Target, the NUDIX-family ADP-ribose pyrophosphatase YjhB from Actinomycetes: MVTPENVLVAAGVLVRQQLGGQVLLQLRSDDGTWGLPGGRLEPGETLERAARRELWEETGLTAGQLRQLDVYSGPEFVVRYPDGYAAYVVGATFETSEFSGRLRADDAGETAGLAWFSEDRLPVQVNPYNRLVLRRAGLQL

Starting binder, a 115-residue nanobody (VHH): QLQLVESGGGLVQAGGSMRLSCAASRNIRFLYVGWHRQAPGKQRELVAKIIGGSISYADSVKGRFTISRDNTKNTVYLQMNSLKVEDTAVYYCAARRFFRMTDYWGQGTQVTVSS

Structure prediction before any mutation:
């Protein structure tokens, strides 16, 4: 397995319902696994702007105040693509319980579902990258 | 709703040139954009790609074909020069977003090179 020579920067959002502390997860169409809404930092964006943009694009929600919950990096945070391209990921997790809008799946077919989960009953189908991200955010996986 | 639409194909004489375009329906920066082709009775093959900023070509087209993209127009190009009869194929545009494992594909455009 070839060591990645690329680095990508990502930002995601842990959205919490105020009542019950449920968290919003996204089911990905491409691999059938759950994770946080999020994606790549685009040129010129701050991490917070990227997190806010990705949340809206993928879920329809507009975040109010975002708090930076975590910044992660290191050899365990890797994305590998089917064609052999691979990258280490430096990422930030933001958290909010202040949001508005109506949940909707991405029309591009990349999101198979959106659901709220109790923190003690998280889904089993989580890929290794997102498992690490969620554990660092304090969730039991 | 993300759609890729190819254009620019048609009939061209051997030795000629042609440029294919692939327009994306949204302003998205892709990790991967590429051109593939499929000749009758053959497997689809990669022709040219841009992935993570790096460009590469199939050996059969190096020096003759050039892939490029214009992010302001959400468009990927394939400039094909010194065309040969064996370049005859349906050409497909493909793209993949960052942090996604599935490619989007266009419907294809026919390129026919006559001798």
């Amino acid at each position: 397995m070839v060591t990645p020579e690329n680095v990508l920067v990502a930002a995601g959002v842990l959205v919490r319902q105020q009542l019950g502390g449920q968290v919003l997860l996204q089911l990905r169409s491409d691999d059938g696994t759950w994770g946080l809404p999020g994606g790549r930092l685009e040129p010129g964006e701050t991490l917070e702007r990227a997190a806010r943009r990705e949340l809206w694009e993928e879920t329809g929600l507009t975040a109010g105040q975002l708090r930076q919950l975590d910044v992660y990096s290191g050899p365990e945070f890797v994305v590998r693509y089917p064609d052999g391209y691979a990258a280490y990921v430096v990422g930030a997790t933001f958290e909010t319980s202040e949001f508005s809008g109506r949940l909707r799946a991405d029309d591009a077919g990349e999101t198979a579902g959106l659901a709220w989960f109790s923190e003690d009953r998280l889904p089993v189908q989580v890929n290794p990258y997102n498992r690490l991200v969620l554990r660092r955010a304090g969730l039991q996986l | 709703q993300l759609q890729l639409v190819e254009s620019g194909g048609g009939l061209v004489q051997a030795g000629g040139s042609m440029r294919l375009s692939c327009a994306a329906s949204r302003n998205i920066r892709f990790l991967y954009v590429g051109w593939h082709r499929q000749a009758p009775g053959k497997q689809r093959e990669l022709v040219a790609k841009i992935i993570g900023g790096s460009i590469s070509y199939a050996d059969s087209v190096k020096g003759r074909f050039t892939i490029s993209r214009d992010n302001t127009k959400n468009t990927v190009y394939l400039q094909m020069n010194s065309l040969k009869v064996e370049d005859t194929a349906v050409y497909y545009c493909a793209a993949r977003r960052f942090f996604r494992m599935t490619d989007y594909w266009g419907q294809g455009t026919q390129v026919t090179v006559s001798s």

The site combines a largely nonpolar pocket (target L8, A10, V79, V89), a pair of tyrosines (Y81, Y85) and an acidic patch (E58, D106, E110). The binder's CDR3 puts F99 into the pocket and brings R97, R100 and Y104 to the acidic patch, while L31 in CDR1 and I51 in CDR2 lie against the tyrosines. Numbering is sequential along each chain and follows no antibody scheme. All structures and effects on binding described here are computed, not measured.

R29Y+R97K leaves predicted binding to the target essentially unchanged. In CDR1, Y29 removes a positive charge near target R40, keeps the contact with E42 and reaches P43. In CDR3, K97 retains the salt bridge to target E110 but loses the one to D106. The effects may be small or may cancel, and the starting design remains the current lead.

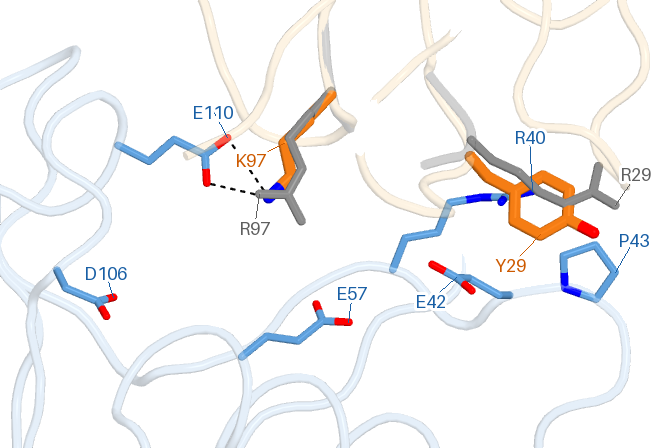
R29Y+R97K with target R40, E42, P43, D106 and E110; close-ups show old side chains in gray, new ones in orange and target residues in blue. Each close-up shows one of several predicted models, with close polar atoms joined by dashes; a bond that most other predictions lack is treated as absent in the text.

L31E+T102Y is a large loss for predicted binding. Binder L31 rests on target Y81 and Y85, whereas T102 in CDR3 only grazes target D30. The mutant cannot be placed reliably, so its contacts are unknown. A carboxylate is plausibly a poor partner for those aromatic rings, though the bulkier Y102 could also contribute.

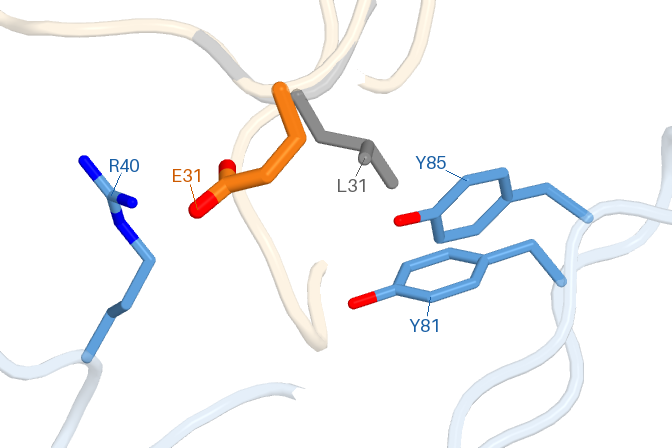
L31E laid onto the earlier design's pose, with target R40, Y81 and Y85.

F98W+R100L makes modelled binding much weaker. In the current lead's CDR3, F98 lies against target L8 and R40, and R100 forms salt bridges with target E58 and E110 despite the like charge of nearby R28. No dependable arrangement emerges for the mutant. Leucine cannot pair with the acids and tryptophan may be too large, but these effects cannot be separated.

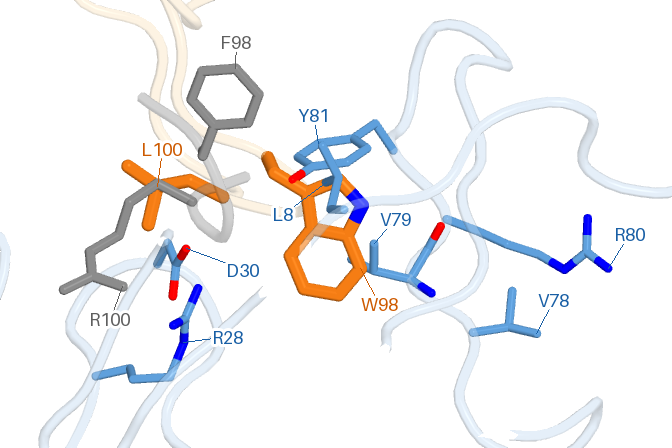
F98W+R100L laid onto the earlier design's pose, with target L8, R28, D30 and Y81.

The F98P+D103L mutant shows better predicted binding and becomes the current lead. P98 keeps the contact with target R40 and gives up L8, while binder position 103 has no consistent contact before or after. Binder R29 also no longer sits close to the like-charged target R40. That relief, or a change in CDR3 shape, may help, but neither substitution can be credited alone.

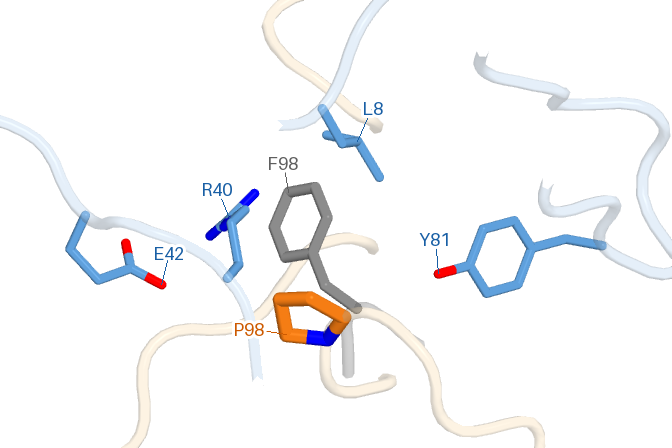
F98P with target L8, R40, E42 and Y81.

R96Y+R97L is predicted to weaken binding greatly. In the current lead, R96 leans on target Y81, and R97 forms salt bridges with target E54, E57, D106 and E110. The mutant's placement is too uncertain to interpret. Removing positive charge from CDR3 beside so acidic a surface is a likely cause, although the share of each substitution is unknown.

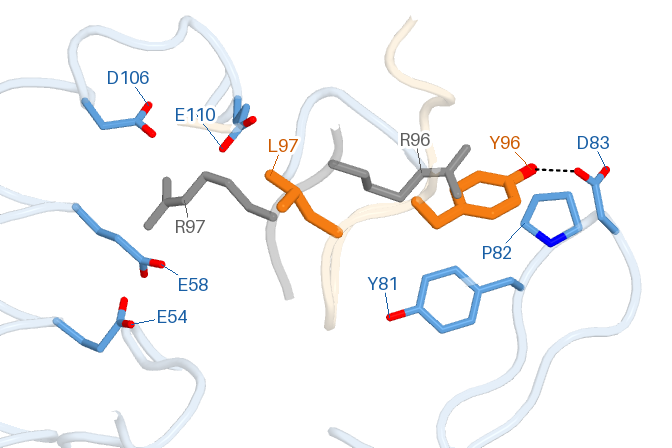
R96Y+R97L with target E54, Y81, D83, D106 and E110.

I51P is a large loss for computed binding. Proline still touches target Y85, as isoleucine does, but the surrounding contacts shift. Binder L31 loses target Y81, and binder R29 loses target E42. New contacts from binder F30, Y32 and K49 do not compensate. Proline restricts the backbone and lacks an amide hydrogen, so it may distort CDR2 and displace neighbouring CDR1.

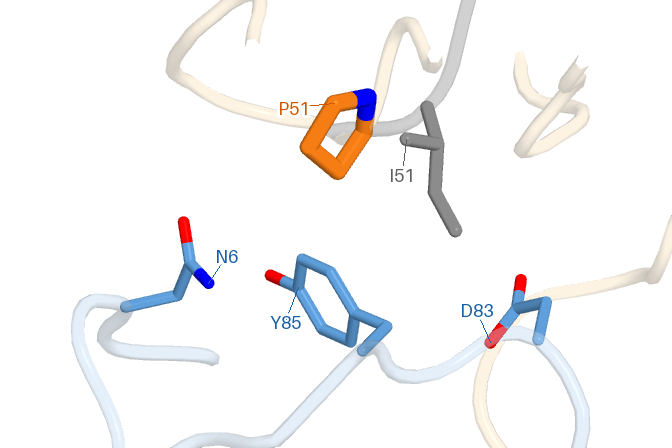
I51P with target N6, D83 and Y85.

Y104F makes predicted binding much weaker. At the end of CDR3, Y104 lies against target E110 and hydrogen-bonds to both E110 and the backbone of A108. The mutant yields no trustworthy complex. Because phenylalanine keeps the ring and lacks only the hydroxyl, hydrogen bonding appears to be central to what this position provides.

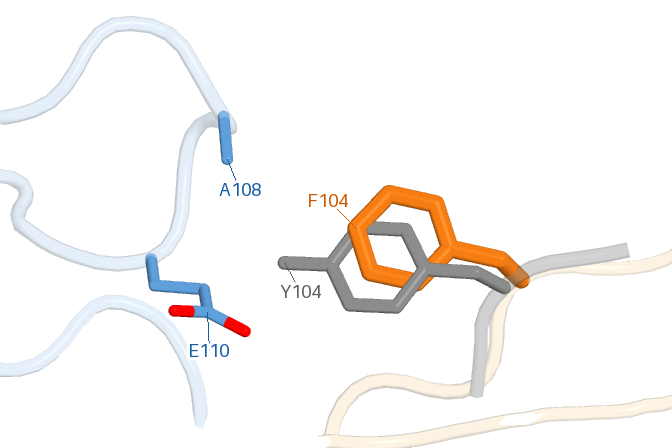
Y104F with target A108 and E110.

The G52D+S56N mutant shows better modelled binding, and both CDR2 substitutions join the current lead. Where G52 only brushes target Y85, D52 sits against it and forms a hydrogen bond, a natural pairing for a carboxylate and a tyrosine. Binder position 56 makes no lasting contact as either residue. D52 is therefore the likelier contributor, though it is not tested alone.

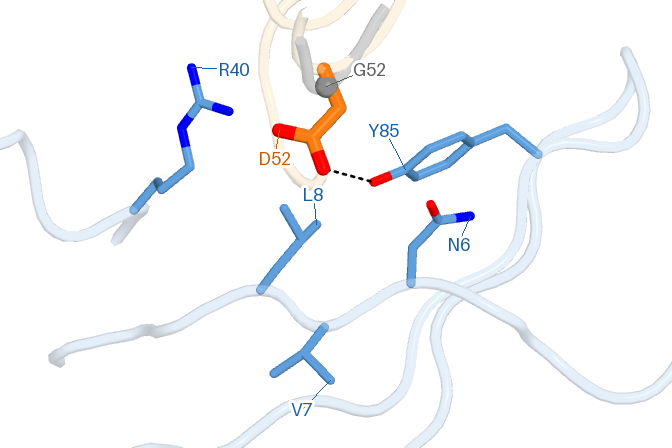
G52D with target N6, L8, R40 and Y85.

M101K weakens predicted binding to the target. Like methionine, this CDR3 lysine contacts target D30 and Y81 and keeps the backbone hydrogen bond to D30, and it also reaches P82. These local contacts do not explain the loss. The cost may lie in CDR1, where new packing appears but binder R26 and R29 lose their salt bridges to target D106 and E42, respectively.

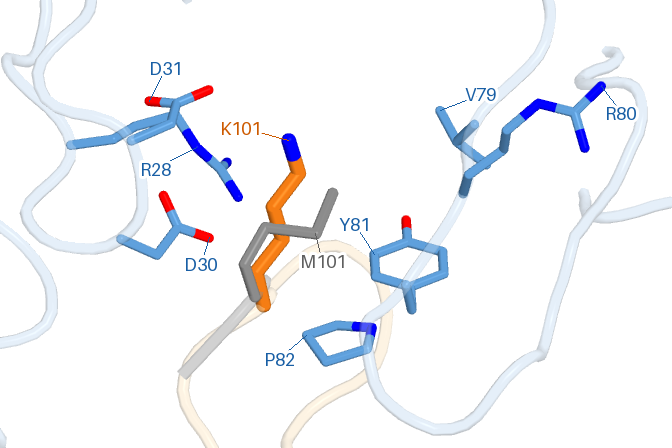
M101K with target R28, D30, Y81 and P82.

L31V+Y104R is a large loss for modelled binding. The shorter V31 no longer holds target Y81 or Y85. R104 keeps the hydrogen bond to the target A108 backbone but loses E110, despite their opposite charges. The salt bridges from binder R26 and R29 also disappear. Both the aromatic and the acidic parts of the site lose contact, so either substitution could be responsible.

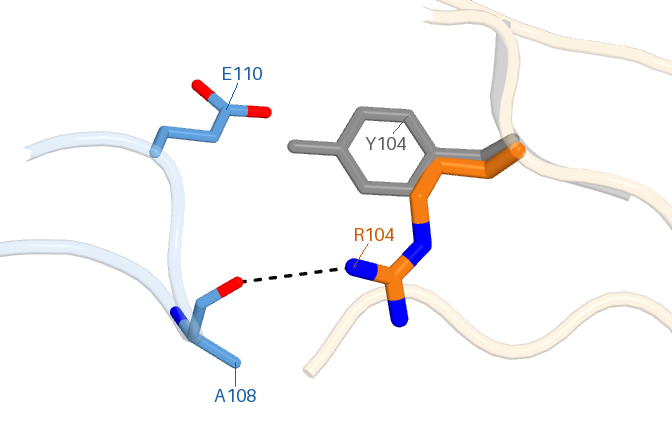
Y104R with target A108 and E110.

R97K+P98F makes no appreciable difference to predicted binding, and the current lead keeps R97 and P98. K97 again pairs with target E110 but not D106, while F98 regains target L8 alongside R40. Binder R29 also loses its salt bridge to target E42. Added packing may offset the lost charge pairs, or each change may matter little.

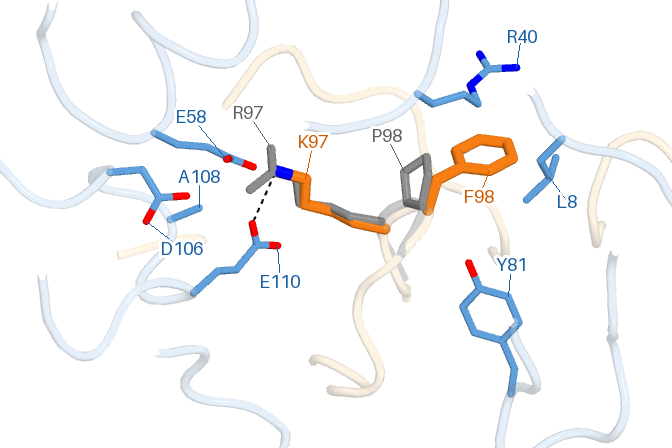
R97K+P98F with target L8, R40, D106 and E110.

The P98Y mutant shows better computed binding and becomes the current lead. Y98 lies against target L8 as well as R40, although binder R26 loses its salt bridge to target D106. An aromatic ring suits a surface of leucine and arginine and plausibly covers more of it than proline does. Phenylalanine touches the same residues, however, and no hydrogen bond appears for the hydroxyl, so the contacts reveal no advantage specific to tyrosine.

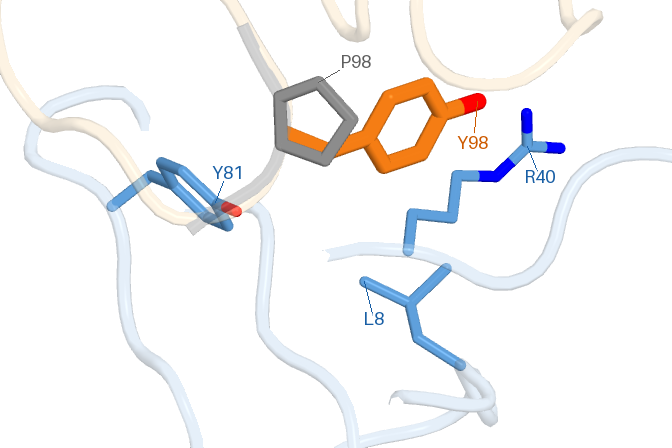
P98Y with target L8, R40 and Y81.

R97L+T102L is expected to weaken binding. Binder R97's salt bridges to target D106 and E110 give way to glancing contacts between L97 and target Y81, A108 and E110. L102 settles against target E110, whereas threonine only skims D30. Nonpolar contact seems an inadequate replacement for charge pairing in this patch.

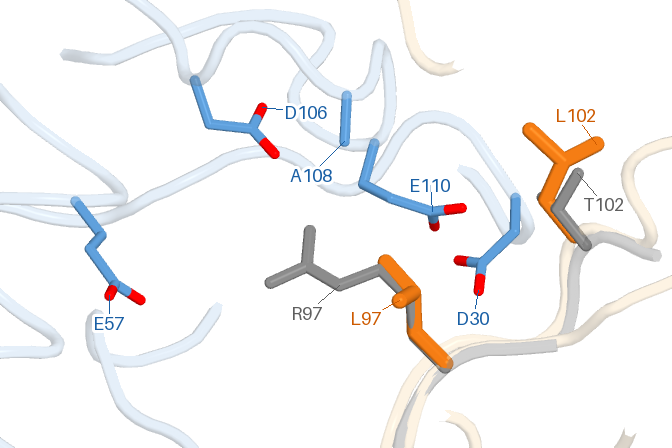
R97L+T102L with target D30, D106, A108 and E110.

Y104W is roughly binding-neutral in the prediction, so the current lead keeps tyrosine. W104 still hydrogen-bonds to target E110 and lies along G109 and E110. Its bond to target A108 is gone, but binder L2 gains a backbone hydrogen bond there, and binder R100 loses its salt bridge to E110. Set beside phenylalanine and arginine, this suggests that position 104 needs an aromatic ring that can also donate a hydrogen bond.

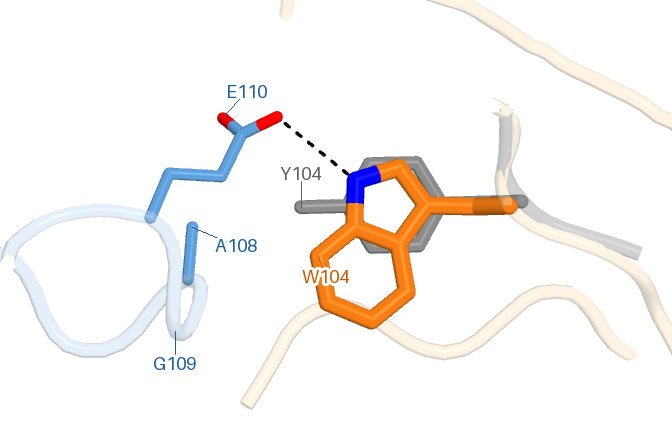
Y104W with target A108, G109 and E110.

I51G+Y98T makes modelled binding much weaker. T98 still touches target L8 and R40, but G51 loses target Y85. Binder L31 also comes away from target Y81 and Y85, and binder Q1 loses its backbone hydrogen bond to target D107. As with I51P, the pattern suggests that I51 helps position L31, though the smaller side chain at 98 may add to the loss.

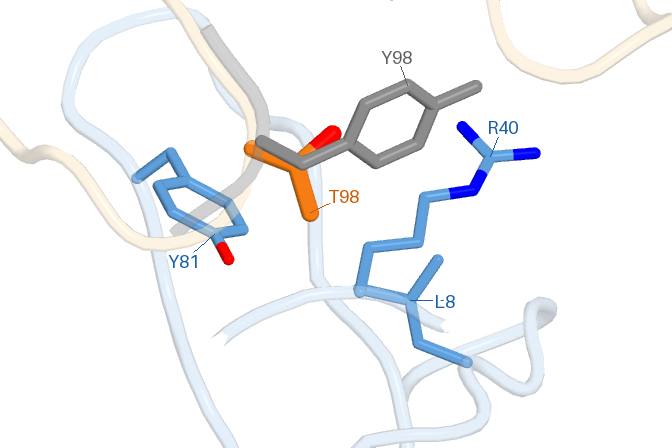
Y98T with target L8, R40 and Y81.

The best design overall carries G52D+S56N+F98Y+D103L relative to the start: QLQLVESGGGLVQAGGSMRLSCAASRNIRFLYVGWHRQAPGKQRELVAKIIDGSINYADSVKGRFTISRDNTKNTVYLQMNSLKVEDTAVYYCAARRYFRMTLYWGQGTQVTVSS

It is predicted to bind far better than the starting nanobody, with moderate confidence in the modelled interface.

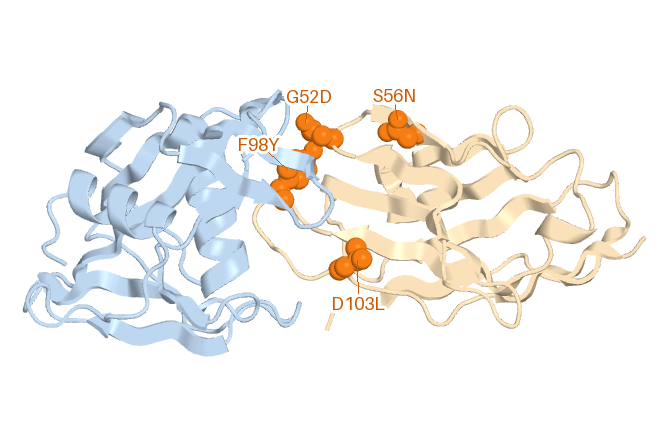
The whole final complex, with the target in pale blue, the binder in pale orange and the side chains that differ from the start as orange spheres.

Against this target, the predictions favor a CDR3 that supplies both positive charge and aromatic rings. Binder R97 and R100 pair with the target's acidic patch. Lysine appears tolerable at 97, whereas every mutant with leucine at either position fares worse, always alongside another substitution. Binder position 104 does best with tyrosine or tryptophan, each able to lie against target E110 and hydrogen-bond to it. At binder position 98, over target L8 and R40, tyrosine is preferred to proline, and at 101 methionine is preferred to lysine. Binder F99 fills the nonpolar pocket, but it is never varied, so the case for keeping it rests on its contacts.

At target Y81 and Y85, the predictions favor the hydrophobic side chains of binder L31 and I51, probably helped by a hydrogen-bonding partner such as D52. In the binder, they argue against proline at 51 and phenylalanine at 104. Less directly, from paired substitutions, they also discourage glycine at 51, an acidic or shorter residue at 31, arginine at 104, and removing positive charge from CDR3.